# Fitting a minibinder to a Thermodesulfovibrio PIN domain

The starting design is a 63-residue minibinder set against a putative PIN domain from Thermodesulfovibrio.

Target sequence: MNENFYLLDTSFIVAFLSSKDVHHKRALELFVQTEGIFASNFLVFQETVTVICRRAREQNMLSSNLFRIINDFFNTIMIINEIPPREEILKIMENSQFLLSFTDASLIYYSGKLKAEILTFDNNLLSIK

Starting binder: MTHKEVGEKSFVSLSVRKFIAENAELGDDNPIIKEARALKDYLAKELLEAIAELDDEDIDPLI

A model of the two together, with the target as the first chain:
Amino acid sequence: MNENFYLLDTSFIVAFLSSKDVHHKRALELFVQTEGIFASNFLVFQETVTVICRRAREQNMLSSNLFRIINDFFNTIMIINEIPPREEILKIMENSQFLLSFTDASLIYYSGKLKAEILTFDNNLLSIK
Amino acid sequence: MTHKEVGEKSFVSLSVRKFIAENAELGDDNPIIKEARALKDYLAKELLEAIAELDDEDIDPLI
């Protein structure tokens, strides 16, 4: 059985988890309408925690419950456990004229390796992918 | 269904899809895989209906 792979970036995951995100409903729709296997990597996990902590601090709503929610989400998807090759990722960043973060570039790398589409709301990823 | 409930049910749906993917070697005719796919399809239908009815003003976030 061949399933399509879809890589979730930080913007998609934050939109999915936060009902106040402008893309929340669209993220829910994409999740349900997309047939295949959802995956991500540890770099995206690190960014997701960082973004959510920053937003929660700004709203004075930091709690360990946020960490449980994030961790539970990442337990529901497939995780790429490989350490991405540093030199190949840096080359992708350079080729994007440094518009892509290291994390975004890692998703481009695995998108090619897995023949996976990237689900994102980030205009830099959308313009390159 | 509230935004929070949609989110929680979406977690269940994702978990079922992950279970199917992790156990693909059992084959499509295996009774456990058949039951998991039926649950996945049921949850997808229920979620699509719930998402269509979400009110932007009825916010009950996971986060």

The binder's first helix lies across a hydrophobic patch formed by target Phe16, Phe31, Phe38 and Phe73. Its second helix covers the target's Lys25 to Glu35 stretch, and its tail reaches target Leu17 and Ile69.

Every structure here, and every gain, loss or unchanged result, is a computational estimate rather than a measurement. Each step edits the best design so far and is compared with it.

## Step 1: S10G and L14E

Q: Binder Ser10 touches target Phe16 and Phe31, while Leu14 nestles among target Phe31, Phe38, Phe73 and Thr76. Is the S10G, L14E variant predicted to be affinity-enhancing, affinity-reducing or neutral?

A: Strongly affinity-reducing, and the variant cannot be placed reliably on the target. Glutamate would bury a charge among aromatic rings and glycine may loosen the helix, so either could be responsible. The starting design stays.

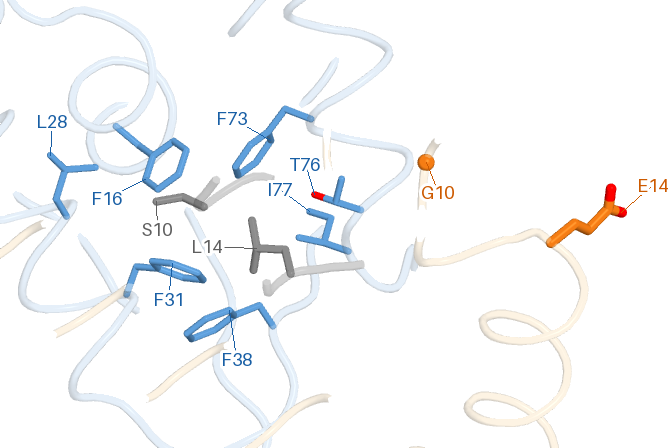
S10G and L14E laid onto the earlier pose near target Phe16, Phe31, Phe38 and Phe73, with old side chains gray, new ones orange and target residues blue. In every panel, a dashed line is a polar contact in that particular model; the text follows the consensus of the predictions, so the two can differ.

## Step 2: S10V and I59E

Q: Binder Ser10 faces target Phe16 and Phe31, and Ile59, in the tail, grazes target Ser19. Do S10V and I59E strengthen predicted binding?

A: Yes, and both are carried forward. Val10 meets the same rings, while Glu59 makes no lasting contact. Valine plausibly suits aromatic neighbours better than a hydroxyl does, but the pair shares the credit.

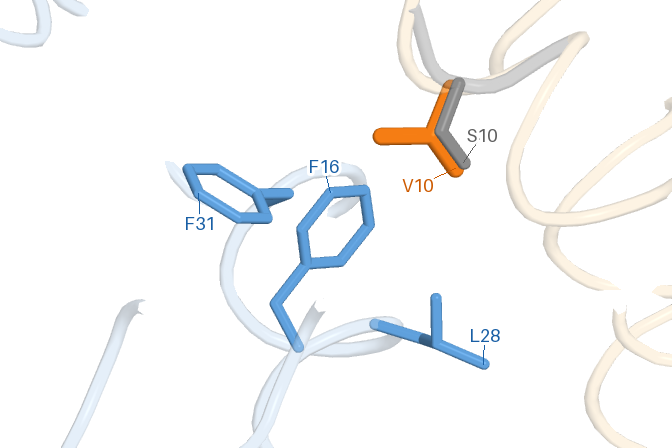
S10V beside target Phe16, Leu28 and Phe31.

## Step 3: R17Y

Q: Binder Arg17 hydrogen-bonds to the backbone of target Phe31, Thr34 and Gly36 and leans on Phe38. Would R17Y be expected to lose grip?

A: Yes, its predicted grip loosens, so arginine stays. Tyr17 hydrogen-bonds to target Glu35 and touches Gly36, but the original bonds vanish. A lone hydroxyl probably cannot replace a guanidinium group that serves several backbone carbonyls at once.

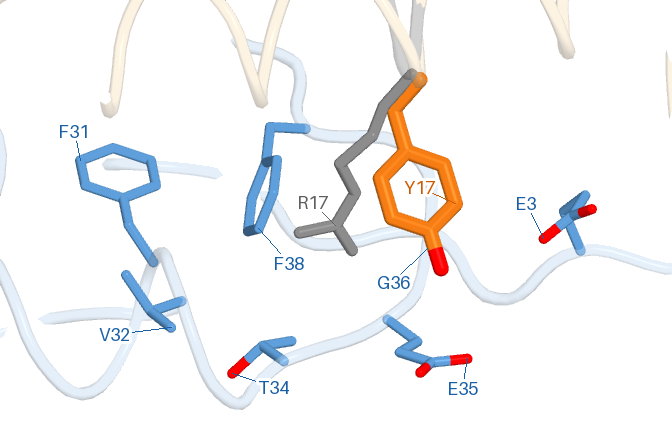
R17Y near target Phe31, Thr34, Glu35 and Gly36.

## Step 4: V10P and K18Q

Q: Binder Val10 rests on target Phe16 and Phe31. Lys18 hydrogen-bonds to the backbone of target Asn75 and Ile77. With V10P and K18Q, is the prediction a gain, a loss or no real change?

A: A large loss, with no trustworthy bound arrangement, and both are dropped. Proline may disrupt the first helix, while glutamine lacks lysine's charge and reach. Their effects cannot be separated.

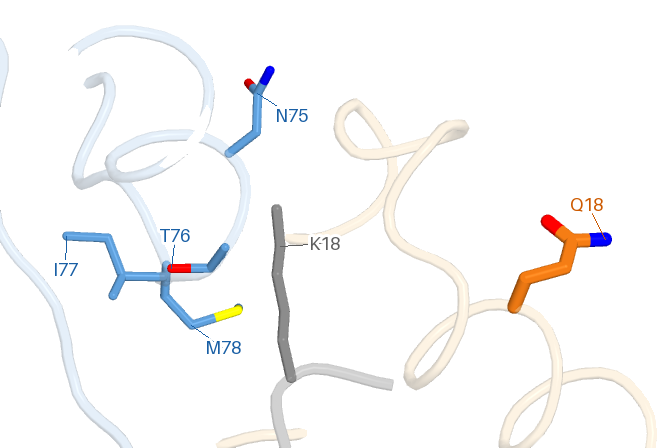
K18Q laid onto the earlier pose beside target Asn75, Thr76, Ile77 and Met78.

## Step 5: V10W and K40A

Q: Binder Val10 sits against target Phe16 and Phe31, and Lys40 forms a salt bridge with target Glu35. Is the computed effect of V10W with K40A enhancing, neutral or detrimental?

A: Severely detrimental, leaving the binder's placement uncertain. Tryptophan may be too bulky for this space, and alanine cannot form the salt bridge. Neither edit is kept.

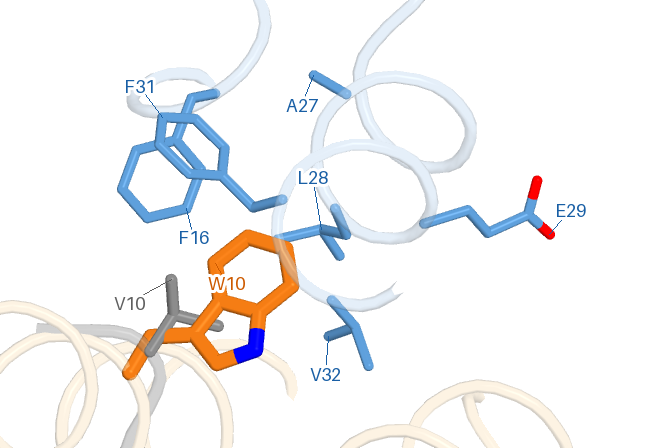
V10W amid target Phe16, Leu28, Phe31 and Val32.

## Step 6: A21V

Q: Binder Ala21 touches target Ile37. Is A21V predicted to raise affinity, lower it or leave it alone?

A: It is about neutral, so alanine remains. Val21 keeps Ile37 and adds target Met1, while binder Leu14 loses target Phe73. Extra contact at this edge seems to buy little.

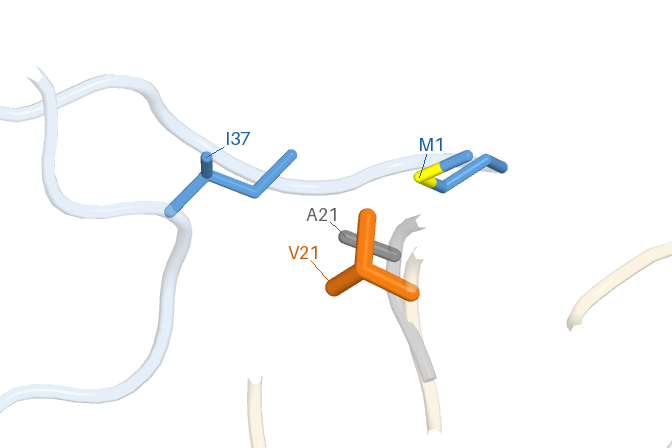
A21V beside target Met1 and Ile37.

## Step 7: I63V

Q: The binder's last residue, Ile63, shares a backbone hydrogen bond with target Leu17 and also touches Ser18, Ile52, Leu66 and Ile69. Does I63V strengthen modelled binding?

A: No, modelled binding weakens, and isoleucine stays. Val63 retains the hydrogen bond and target Ile69 but loses Ser18, Ile52 and Leu66. One carbon shorter, it apparently underfills this hydrophobic pocket.

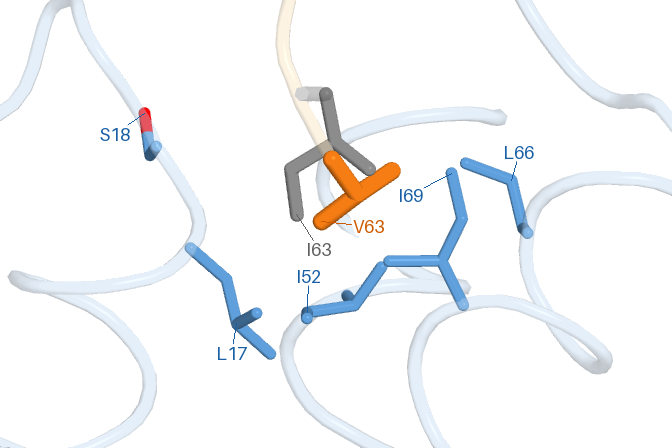
I63V among target Leu17, Ile52, Leu66 and Ile69.

## Step 8: E22R

Q: Binder Glu22 lies against target Met78. Would E22R loosen the predicted grip?

A: No, it stays about the same, and the edit is set aside. Arg22 also touches Met78. Either side chain can offer its carbon stem to methionine, which may explain why the charge matters little.

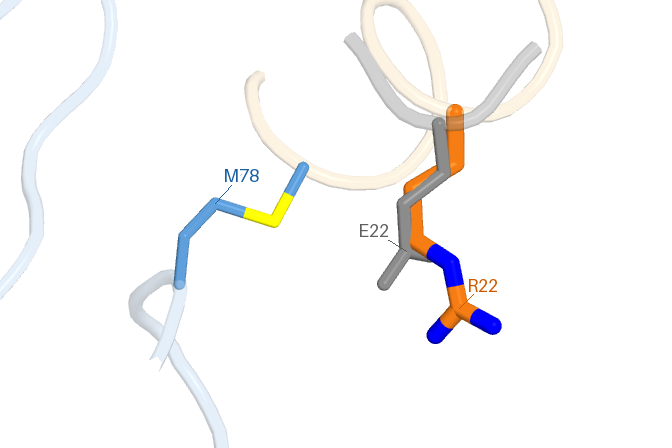
E22R next to target Met78.

## Step 9: A52L

Q: Binder Ala52, on the second helix, brushes target Lys25. Say we engineer in A52L: predicted gain, loss or no real change?

A: No real change, so alanine stays. Leu52 finds no consistent partner on the target, suggesting that this position lies outside the working interface.

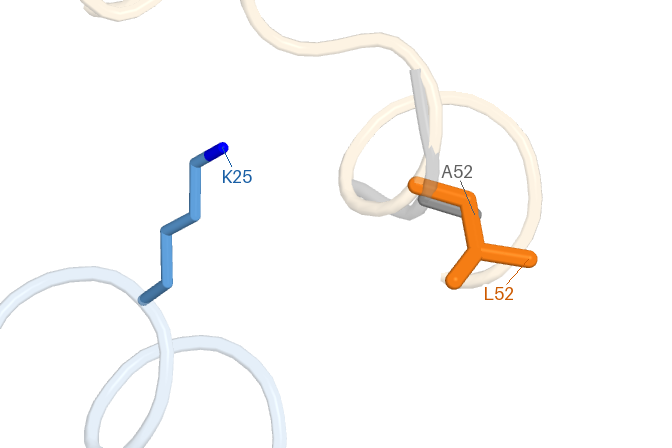
A52L near target Lys25.

## Step 10: K18L and L47S

Q: Binder Lys18 bonds to the backbone of target Asn75 and Ile77, and Leu47 covers target Val32. How do K18L and L47S affect computed affinity?

A: They are detrimental, and both are discarded. Leu18 touches target Thr76 and Ile77, but its side chain cannot hydrogen-bond. Ser47 still meets Val32, with less nonpolar surface to offer. Either change could account for the loss.

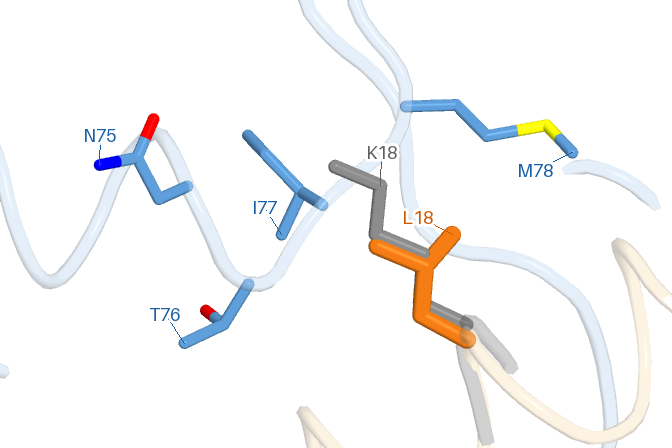
K18L beside target Asn75, Thr76, Ile77 and Met78.

## Step 11: S13Y

Q: In the best design so far, binder Ser13 has no persistent target contact. Is S13Y predicted to be affinity-enhancing, affinity-reducing or neutral?

A: Affinity-enhancing, and it is carried forward. Tyr13 rests against target Val32 and hydrogen-bonds to its backbone. Tyrosine seems to span a gap that serine cannot, outweighing some contacts lost elsewhere.

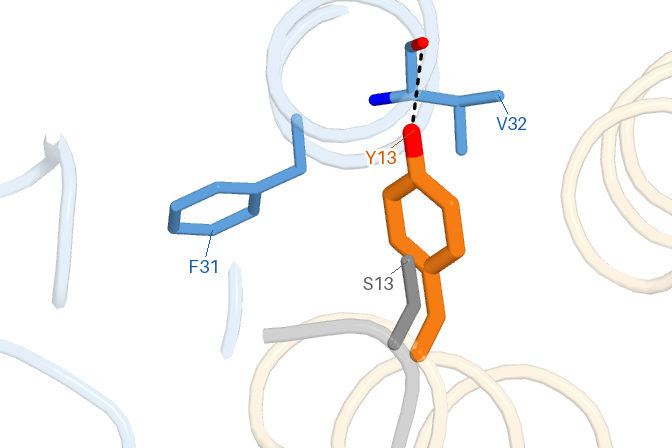
S13Y beside target Phe31 and Val32.

## Step 12: A44V

Q: Binder Ala44 only skims target Val32. Does A44V strengthen predicted binding?

A: No, predicted binding gets weaker, so alanine remains. Val44 makes fuller contact with Val32, but binder Leu62 loses target Phe16. The contacts do not settle why; valine may crowd a spot already served by binder Tyr13, Leu47 and Leu48.

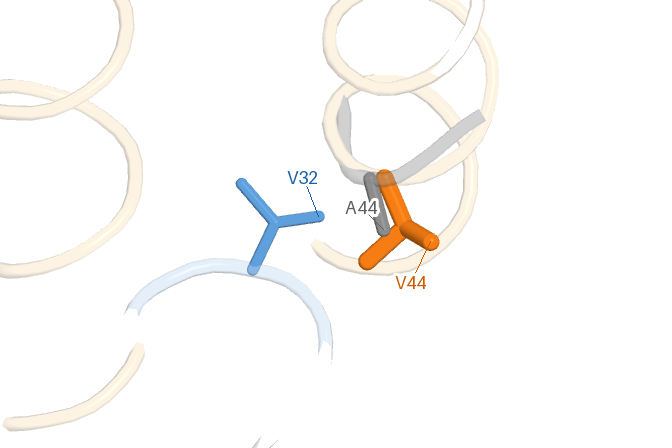
A44V next to target Val32.

## Step 13: R17E and A52W

Q: Binder Arg17 bonds to the backbone of target Phe31, Thr34 and Gly36, while Ala52 grazes target Lys25. Would R17E with A52W be expected to lose grip?

A: Yes, the modelled grip loosens, and both are dropped. Glu17 loses the hydrogen bonds, and Trp52 still only grazes Lys25. Glutamate cannot donate to carbonyls, making it the likelier cause, though it is not tested alone.

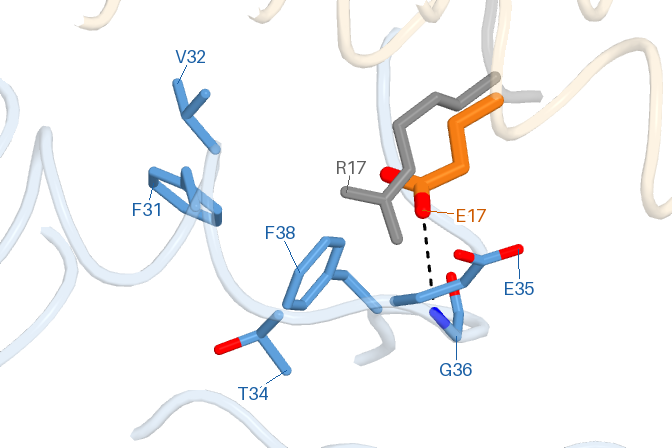
R17E near target Phe31, Thr34, Gly36 and Phe38.

## Step 14: A52T

Q: Binder Ala52 has only its faint contact with target Lys25. Does A52T bring a computed gain, a loss or no real change?

A: No real change, and alanine stays. Thr52 is just as marginal. With leucine also neutral, this position appears to have little to engage.

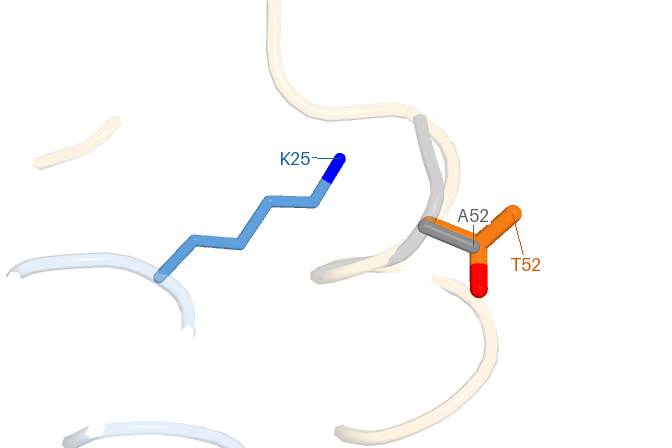
A52T near target Lys25.

## Step 15: F11Y and L47V

Q: Binder Phe11 touches target Phe16, Leu17, Asp72 and Phe73, and Leu47 covers target Val32. Is the predicted effect of F11Y with L47V enhancing, neutral or detrimental?

A: Detrimental, so neither is kept. Tyr11 trades target Leu17 for Thr76 and hydrogen-bonds to the Ile69 backbone. Val47 still touches Val32, but binder Tyr13 loses its hydrogen bond there. A partly buried hydroxyl or the shorter valine could be the cost.

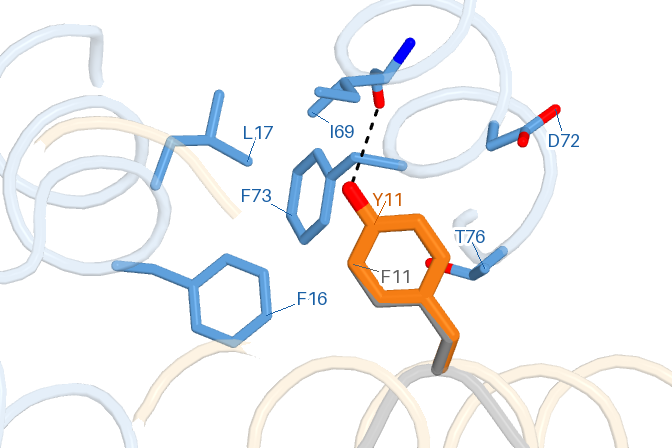
F11Y among target Phe16, Ile69, Asp72 and Phe73.

## Step 16: F11L

Q: Binder Phe11 again starts against target Phe16, Leu17, Asp72 and Phe73. How would you classify the predicted affinity change for F11L?

A: Affinity-enhancing, and it is carried forward. Leu11 keeps only target Phe16 and Phe73, and binder Ile63 loses its backbone bond to target Leu17. These contacts do not explain the gain; perhaps leucine fits between the rings with less strain.

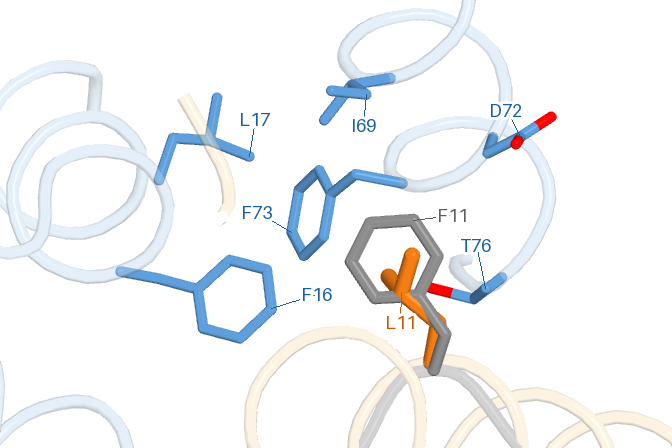
F11L among target Phe16, Leu17, Asp72 and Phe73.

## Step 17: I51A

Q: Binder Ile51 lies across target Lys25, Leu28 and Glu29. Does I51A strengthen computed binding?

A: No, computed binding weakens, and isoleucine stays. Ala51 scarcely reaches Lys25, and binder Lys40 loses its salt bridge to target Glu35. Isoleucine's bulk probably helps seat the second helix.

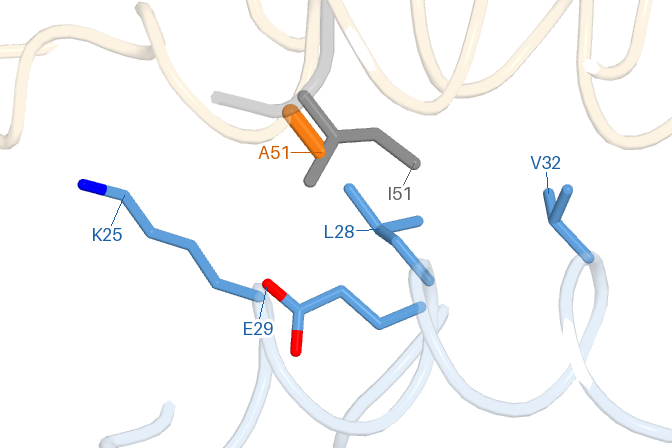
I51A beside target Lys25, Leu28 and Glu29.

## Step 18: S15N

Q: Binder Ser15 lightly touches target Thr76. Would S15N loosen the expected grip?

A: No, it stays about the same, so serine remains. Asn15 brushes target Asn75 and Thr76 without forming a hydrogen bond, which may be why the swap matters little.

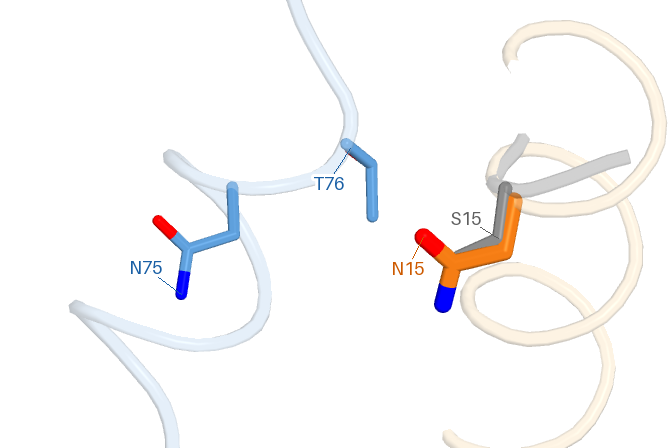
S15N near target Asn75 and Thr76.

## Step 19: L14Q

Q: Binder Leu14 sits among target Phe31, Phe38, Phe73 and Thr76. Say we introduce L14Q: predicted gain, loss or no real change?

A: A large loss, and leucine stays. Gln14 keeps all these neighbours except Phe73 and even hydrogen-bonds to the Thr76 backbone. That bond probably cannot repay burying a polar amide among aromatic rings, a reading that also fits the earlier variant containing L14E.

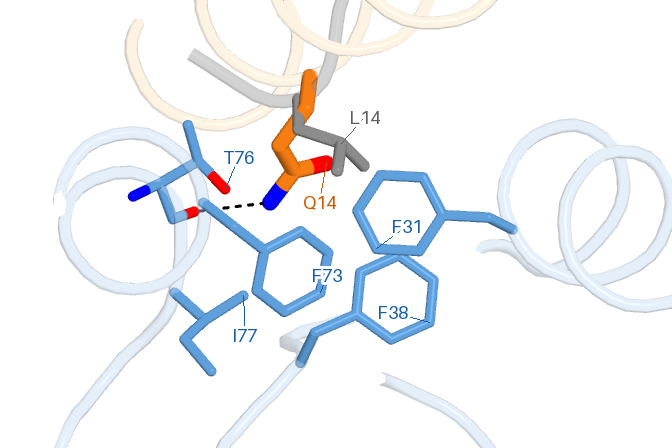
L14Q among target Phe31, Phe38, Phe73 and Thr76.

## What this target wants from a binder

The best design overall comes from step 16 and carries S10V, F11L, S13Y and I59E. It is predicted to bind far better than the starting design, with a confidently modelled interface.

Final binder: MTHKEVGEKVLVYLSVRKFIAENAELGDDNPIIKEARALKDYLAKELLEAIAELDDEDEDPLI

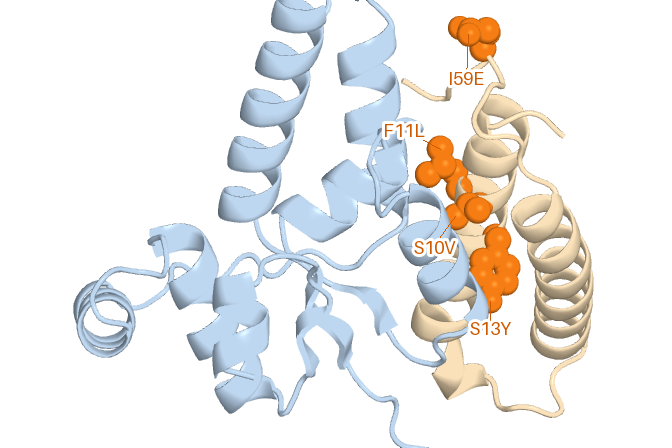
The final complex, with the target pale blue, the binder pale orange and side chains that differ from the start as orange spheres.

The predictions favor medium-sized hydrophobic side chains against the target's phenylalanine patch: binder Leu11, Leu14 and probably Val10, which arrives together with Glu59. Binder Ile51 and Ile63 need their bulk to hold the second helix and the tail against the target.

Around that core, the predictions favor donors that reach the target's backbone: Arg17 for Phe31, Thr34 and Gly36, and Tyr13 for Val32. Binder Lys18, Lys40 and Leu47 seem worth keeping, although they are only edited alongside other positions. Binder positions 15, 21, 22 and 52 tolerate the single edits tried.

The predictions argue against polar side chains at binder position 14, replacing Arg17, shrinking Ile51 or Ile63, and valine at 44. Glycine, proline and tryptophan at position 10 are suspect too, on evidence from paired edits. A new contact or hydrogen bond is not enough by itself: the side chain has to suit the size and polarity of its site.